# An antibody interface on a CARDB domain-containing protein

The surface that this antibody Fv covered on its target, a CARDB domain-containing protein, was made of short stretches of strand and their adjoining loops. It offered several tyrosines and tryptophans beside a tight turn bearing an aspartate. All structures and binding effects described here were computed, and none has been checked by experiment.

Target sequence: MAQYADIISIDASSEAASGSRVEITIRVKNTYSAPIAIKVAATLEYGAPPYPGTVIPVDWTNVDAQVTWPFSGYFYMPGQKVTVRVKSFWYGADGVWYADDEMTKTVNLASVGSPNISDFRIADFAKT

Starting antibody: VH: QVQLVQSGAEVKKPGSSVKVSCKASGYTFTDYVMSWVRQAPGQGLEWMGRIVPKRDTTNYAQKFQGRVTITADKSTSTAYMELSSLRSEDTAVYYCARGASPDRPGNALDYWGQGTTVTVSS VL: QSVLTQPPSASGTPGQRVTISCSGSSSKDGFLAVNWYQQLPGTAPKLLIYDNNKRPRGVPDRFSGSKSGTSASLAISGLQSEDEADYYCAAWDKSLSALVFGGGIKLTVL

Residues are numbered sequentially along each chain, without an antibody numbering scheme. At the start, heavy-chain loops CDR-H2 and CDR-H3 met the target's A93–D94 turn, while the light chain lay against target S33, A34, W60, Y91 and W97. Each design was made from, and compared with, the best one so far, called the reference.

## The heavy-chain loops and their surroundings

The first design carried heavy-chain R104->V, and predicted binding was reduced. The arginine had formed a backbone-to-backbone hydrogen bond with target A93, whereas the valine variant could not be placed reliably on the target. Valine has the same backbone groups, so its short, branched side chain may have altered the loop's shape, or the lost charge may have mattered.

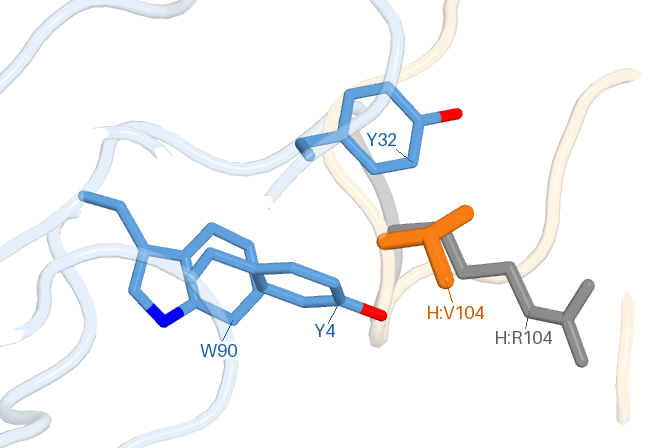
Heavy-chain R104->V is shown with target Y4, Y32 and W90, with the old side chain in gray, the new one in orange and the target's residues in blue. In every panel, a dashed line is a polar contact in that particular model; the text counts only contacts that most of the models share.

Heavy-chain R55->A was expected to reduce affinity. In CDR-H2, this arginine had made a salt bridge with target D94, rested against V96 and hydrogen-bonded to Y98. Alanine has neither the reach nor the charge for those roles, which probably explained why no dependable bound arrangement emerged.

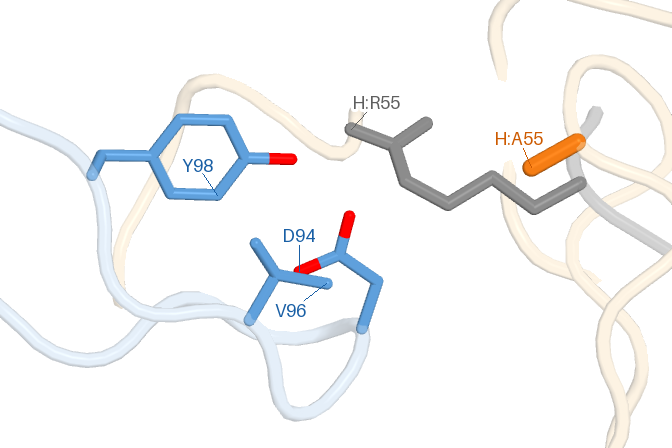
Heavy-chain R55->A appears beside target D94, V96 and Y98.

With heavy-chain P105->W, predicted binding fell sharply. The proline had nestled among target Y4, Y32, I36 and W90, and the position of the edited antibody was uncertain. A site lined with aromatic rings does not necessarily have room for another: tryptophan may have been too large, and it also gave up proline's restraint on the backbone.

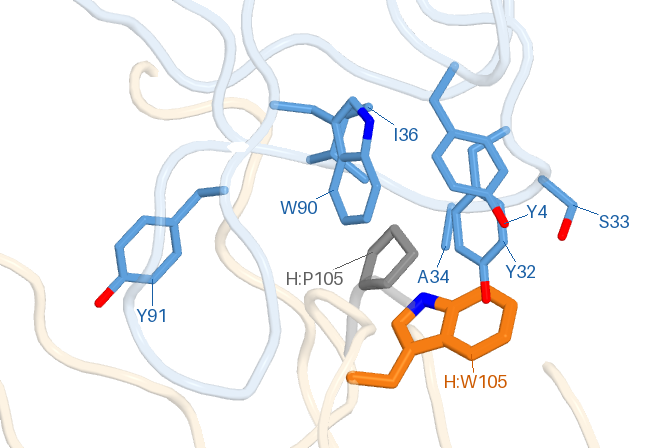
Heavy-chain P105->W is overlaid on the earlier pose, among target residues including Y4, Y32, I36 and W90.

Pairing heavy-chain R104->N with light-chain D51->I greatly reduced predicted binding. The original residues had supplied, respectively, the backbone bond to target A93 and a contact with target A34. No trustworthy complex showed what replaced these interactions, and the loss could not be assigned to either edit.

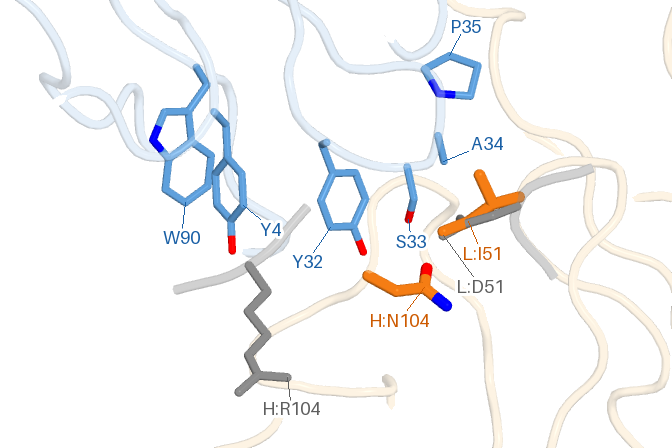
Heavy-chain R104->N and light-chain D51->I are overlaid on the earlier pose, near target Y4, Y32, S33, A34, P35 and W90.

The edit heavy-chain R55->Y lowered predicted affinity. Tyrosine can pack and form hydrogen bonds, but it cannot reproduce arginine's salt bridge with target D94. Its own contacts remained uncertain, though this result and the alanine one together suggested that the position needed positive charge as well as size.

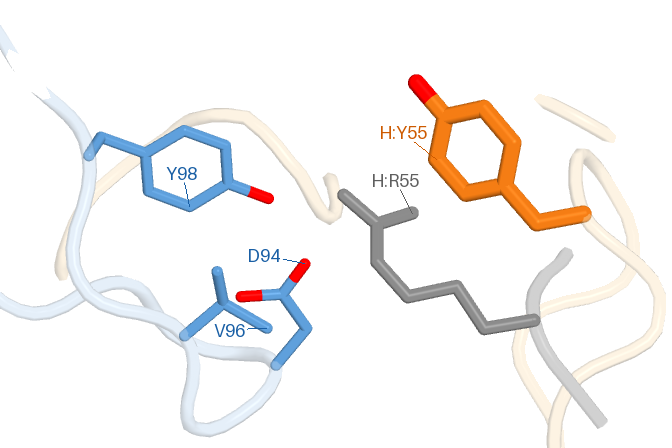
Heavy-chain R55->Y is drawn with target D94, V96 and Y98.

A design combining heavy-chain N107->S and light-chain D29->S was expected to bind much more weakly. The asparagine had only grazed target A93, and the aspartate had brushed target W60, T61 and N62. Such faint contacts did not explain the large loss, and the variant gave no reliable pose to inspect.

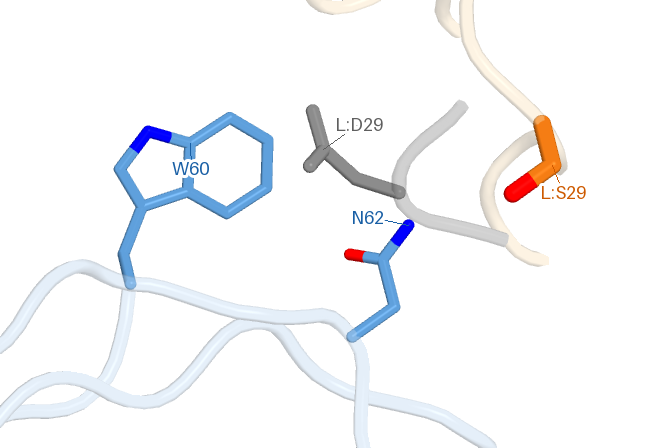
Light-chain D29->S is superimposed on the earlier pose beside target W60 and N62.

Heavy-chain R50->F together with heavy-chain P105->G reduced predicted binding. The arginine had lain against target D94 and hydrogen-bonded to the backbone of A93 and D94, while the proline had occupied the aromatic patch. Phenylalanine's side chain cannot donate those bonds, and glycine offers little to pack with. Either could have contributed, but the new complex was too uncertain to tell.

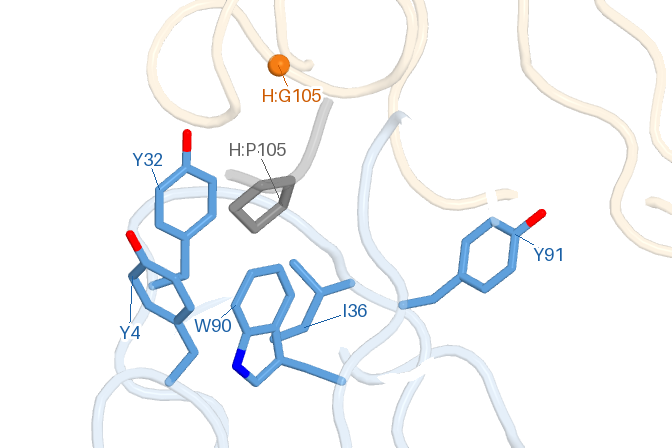
Heavy-chain P105->G is laid onto the earlier pose with target Y4, Y32, I36, W90 and Y91.

Heavy-chain R104->K improved predicted binding, and this design became the reference. Lysine kept the same backbone bond to target A93, so the contacts did not account for the gain. Unlike valine or asparagine, it preserved a long, positively charged side chain, and its slimmer tip may have been easier to accommodate than arginine's.

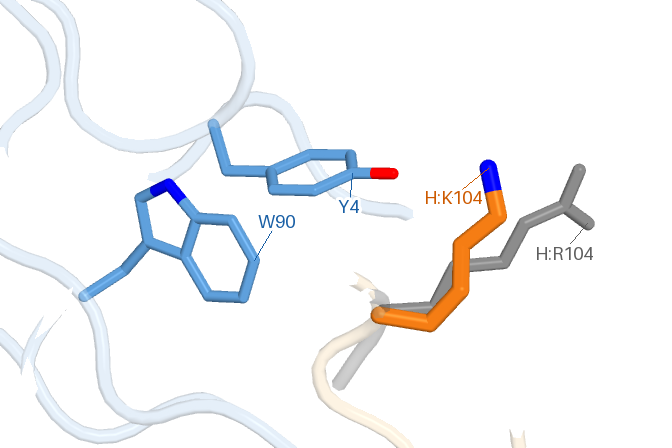
Heavy-chain R104->K is shown near target Y4 and W90.

## The aromatic surface around target W60 and Y98

Light-chain K94->I was expected to enhance affinity greatly, and it was carried forward into the reference. In CDR-L3, the lysine had lain against target W60, Y91 and W97; isoleucine retained W60 and Y91. Elsewhere, the backbone of light-chain F31 gained a hydrogen bond to target N62, and light-chain K54 settled against target S33. A compact hydrocarbon side chain plausibly suited these rings better than a flexible, charged one, even though it no longer reached target W97.

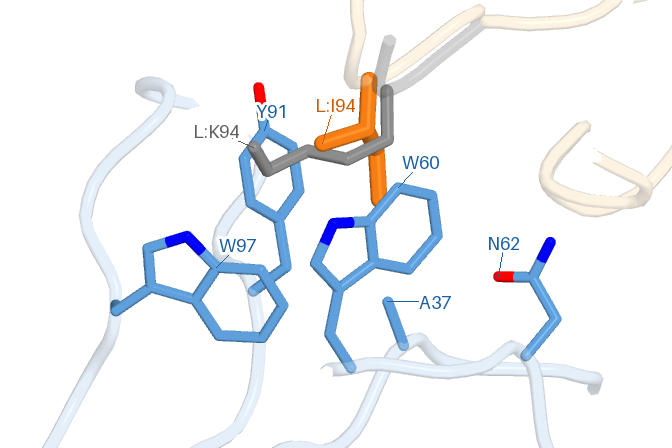
Light-chain K94->I appears among target A37, W60, N62, Y91 and W97.

After heavy-chain D103->W and light-chain D29->A, predicted binding was essentially unchanged, and neither edit was kept. Tryptophan leaned on target Y98 just as aspartate had, while the light-chain position traded a glancing contact with target N62 for packing against W60. Making these residues more hydrophobic brought no net benefit, although opposing effects could have cancelled.

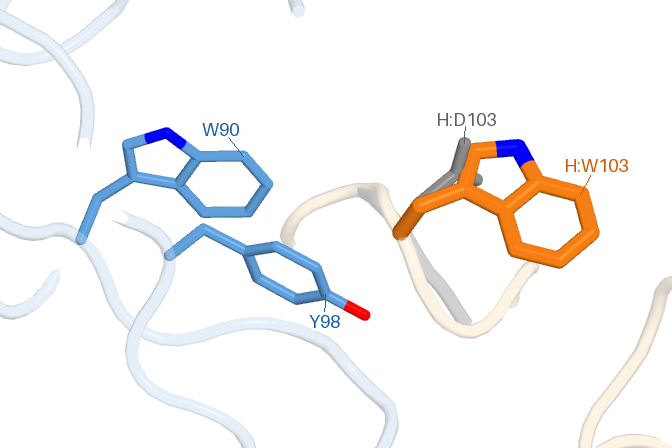
Heavy-chain D103->W is drawn beside target W90 and Y98.

## The target's A93–D94 turn and the CDR-L1 rim

Combining heavy-chain R50->S with light-chain A33->L strongly reduced predicted binding. Serine made no lasting contact with the target, giving up arginine's bonds to the A93–D94 backbone. Leucine pressed against target A34 and P35, where alanine had only skimmed P35. Heavy-chain V33 also gained contact with target D94, and light-chain L32 with target N62, but light-chain F31 lost its backbone bond to N62. The added packing apparently failed to make up for the missing hydrogen bonds, though neither edit was tested alone.

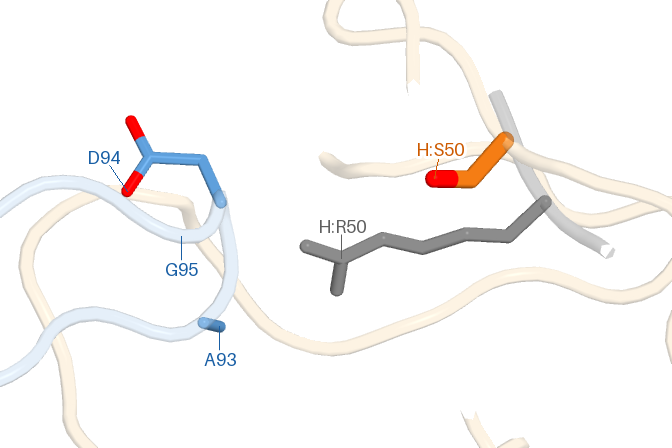
Heavy-chain R50->S is shown with target A93, D94 and G95.

With heavy-chain V33->I and heavy-chain L109->F, predicted binding improved, and both edits entered the reference. Valine in CDR-H1 had scarcely reached target A93, whereas isoleucine, larger by one carbon, sat against A93 and D94. Heavy-chain position 109 had no persistent target contact before or after. A closer fit to the turn was the visible explanation, but phenylalanine might have helped by supporting CDR-H3, so the credit belonged to the pair.

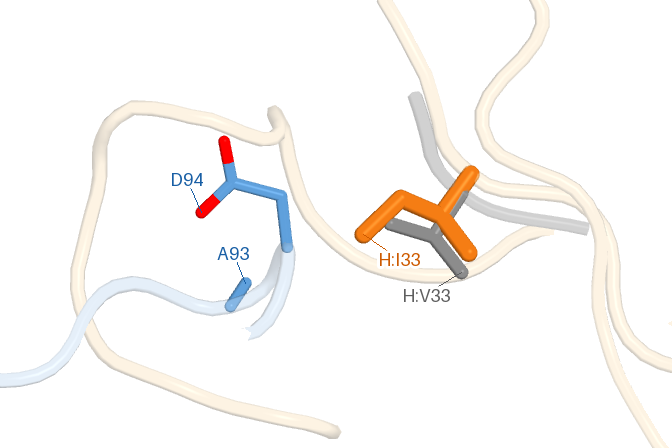
Heavy-chain V33->I appears next to target A93 and D94.

Light-chain F31->L left predicted affinity about the same, so phenylalanine stayed. In the current reference it rested against target N62, while the leucine variant met that residue through a backbone hydrogen bond. Such a bond requires no particular side chain, which may be why the ring was dispensable.

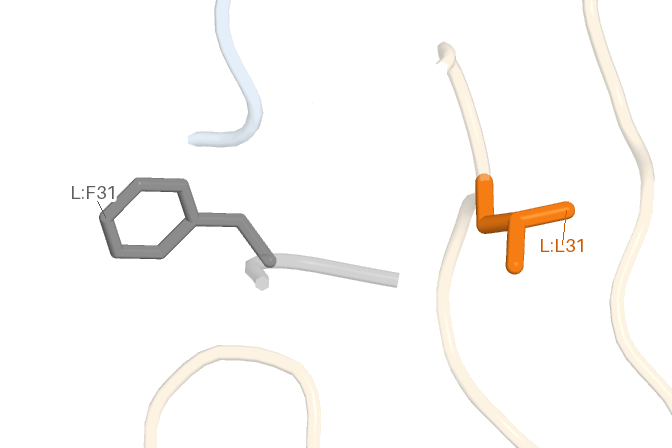
Light-chain F31->L is shown with the old binder laid onto the new pose and no target residue close enough to draw.

## The tip of CDR-H3

Heavy-chain P105->G, made on its own, caused a large drop in predicted binding. Proline's packing against target Y4, Y32, I36 and W90 dwindled to marginal contact with Y32 and I36. Since both glycine and tryptophan fared poorly here, the site seemed to prefer a compact, rigid residue that filled the space without crowding it.

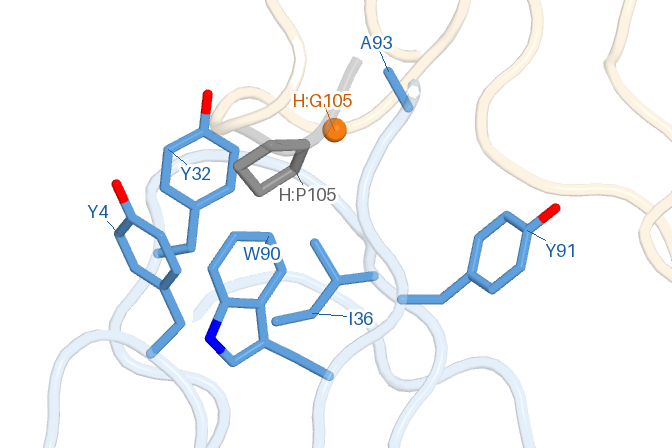
Heavy-chain P105->G is drawn among target Y4, Y32, I36, W90, Y91 and A93.

Heavy-chain K104->S was expected to reduce affinity and was not adopted. The backbone bond to target A93 survived, and light-chain D29 even gained contact with target W60, so the contacts left the loss unexplained. The result nevertheless agreed with the valine and asparagine designs in suggesting that length or positive charge mattered at this position.

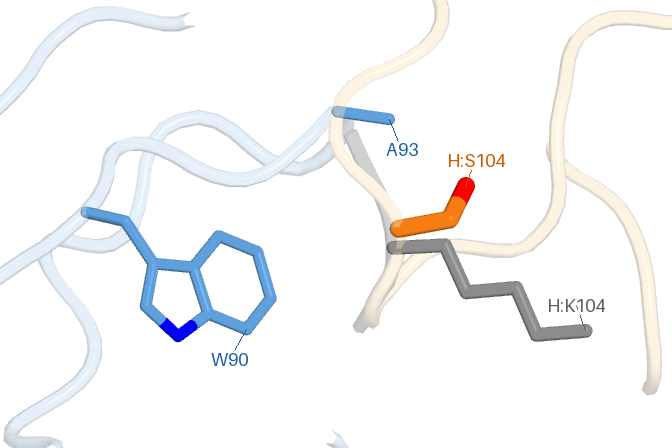
Heavy-chain K104->S is shown beside target W90 and A93.

## The interface as a whole

The best design carried heavy-chain V33->I, R104->K and L109->F, plus light-chain K94->I. Its predicted binding was greatly improved over the start, and its interface was modelled with confidence.

Best design: VH: QVQLVQSGAEVKKPGSSVKVSCKASGYTFTDYIMSWVRQAPGQGLEWMGRIVPKRDTTNYAQKFQGRVTITADKSTSTAYMELSSLRSEDTAVYYCARGASPDKPGNAFDYWGQGTTVTVSS VL: QSVLTQPPSASGTPGQRVTISCSGSSSKDGFLAVNWYQQLPGTAPKLLIYDNNKRPRGVPDRFSGSKSGTSASLAISGLQSEDEADYYCAAWDISLSALVFGGGIKLTVL

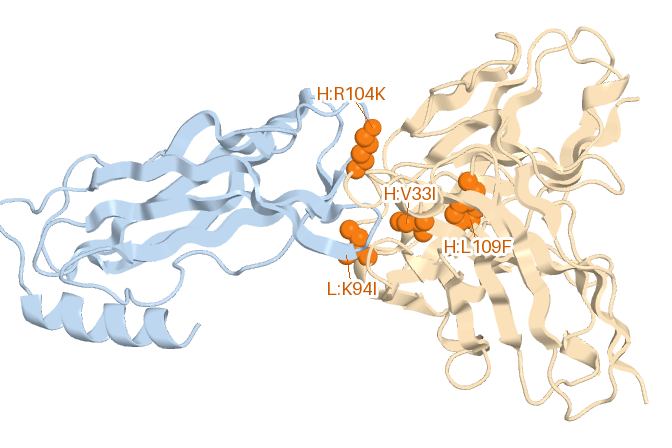
The whole final complex is shown with the target in pale blue, the binder in pale orange and the side chains that differ from the start as orange spheres.

At the target's A93–D94 turn, the predictions favored arginine at heavy-chain 55 for its salt bridge to D94. They also favored arginine at heavy-chain 50 for hydrogen bonds to the turn's backbone, and isoleucine at heavy-chain 33 accompanied by phenylalanine at 109, although that evidence came only from paired edits. At the tip of CDR-H3, they favored lysine at heavy-chain 104, followed by proline at 105 against target Y4, Y32, I36 and W90.

On the other side of the interface, the clearest preference was for hydrophobic isoleucine at light-chain 94, against target W60 and Y91. Nearby, light-chain W92 met target Y91 and light-chain K28 formed a salt bridge with target D59, but neither was varied. Light-chain 31 tolerated leucine as well as phenylalanine.

The predictions argued against removing the CDR-H2 arginines, placing short neutral residues at heavy-chain 104, or exchanging heavy-chain P105 for something very bulky or very flexible. They also cautioned against treating lightly contacting residues as free to change, since serines at heavy-chain 107 and light-chain 29 were together very costly.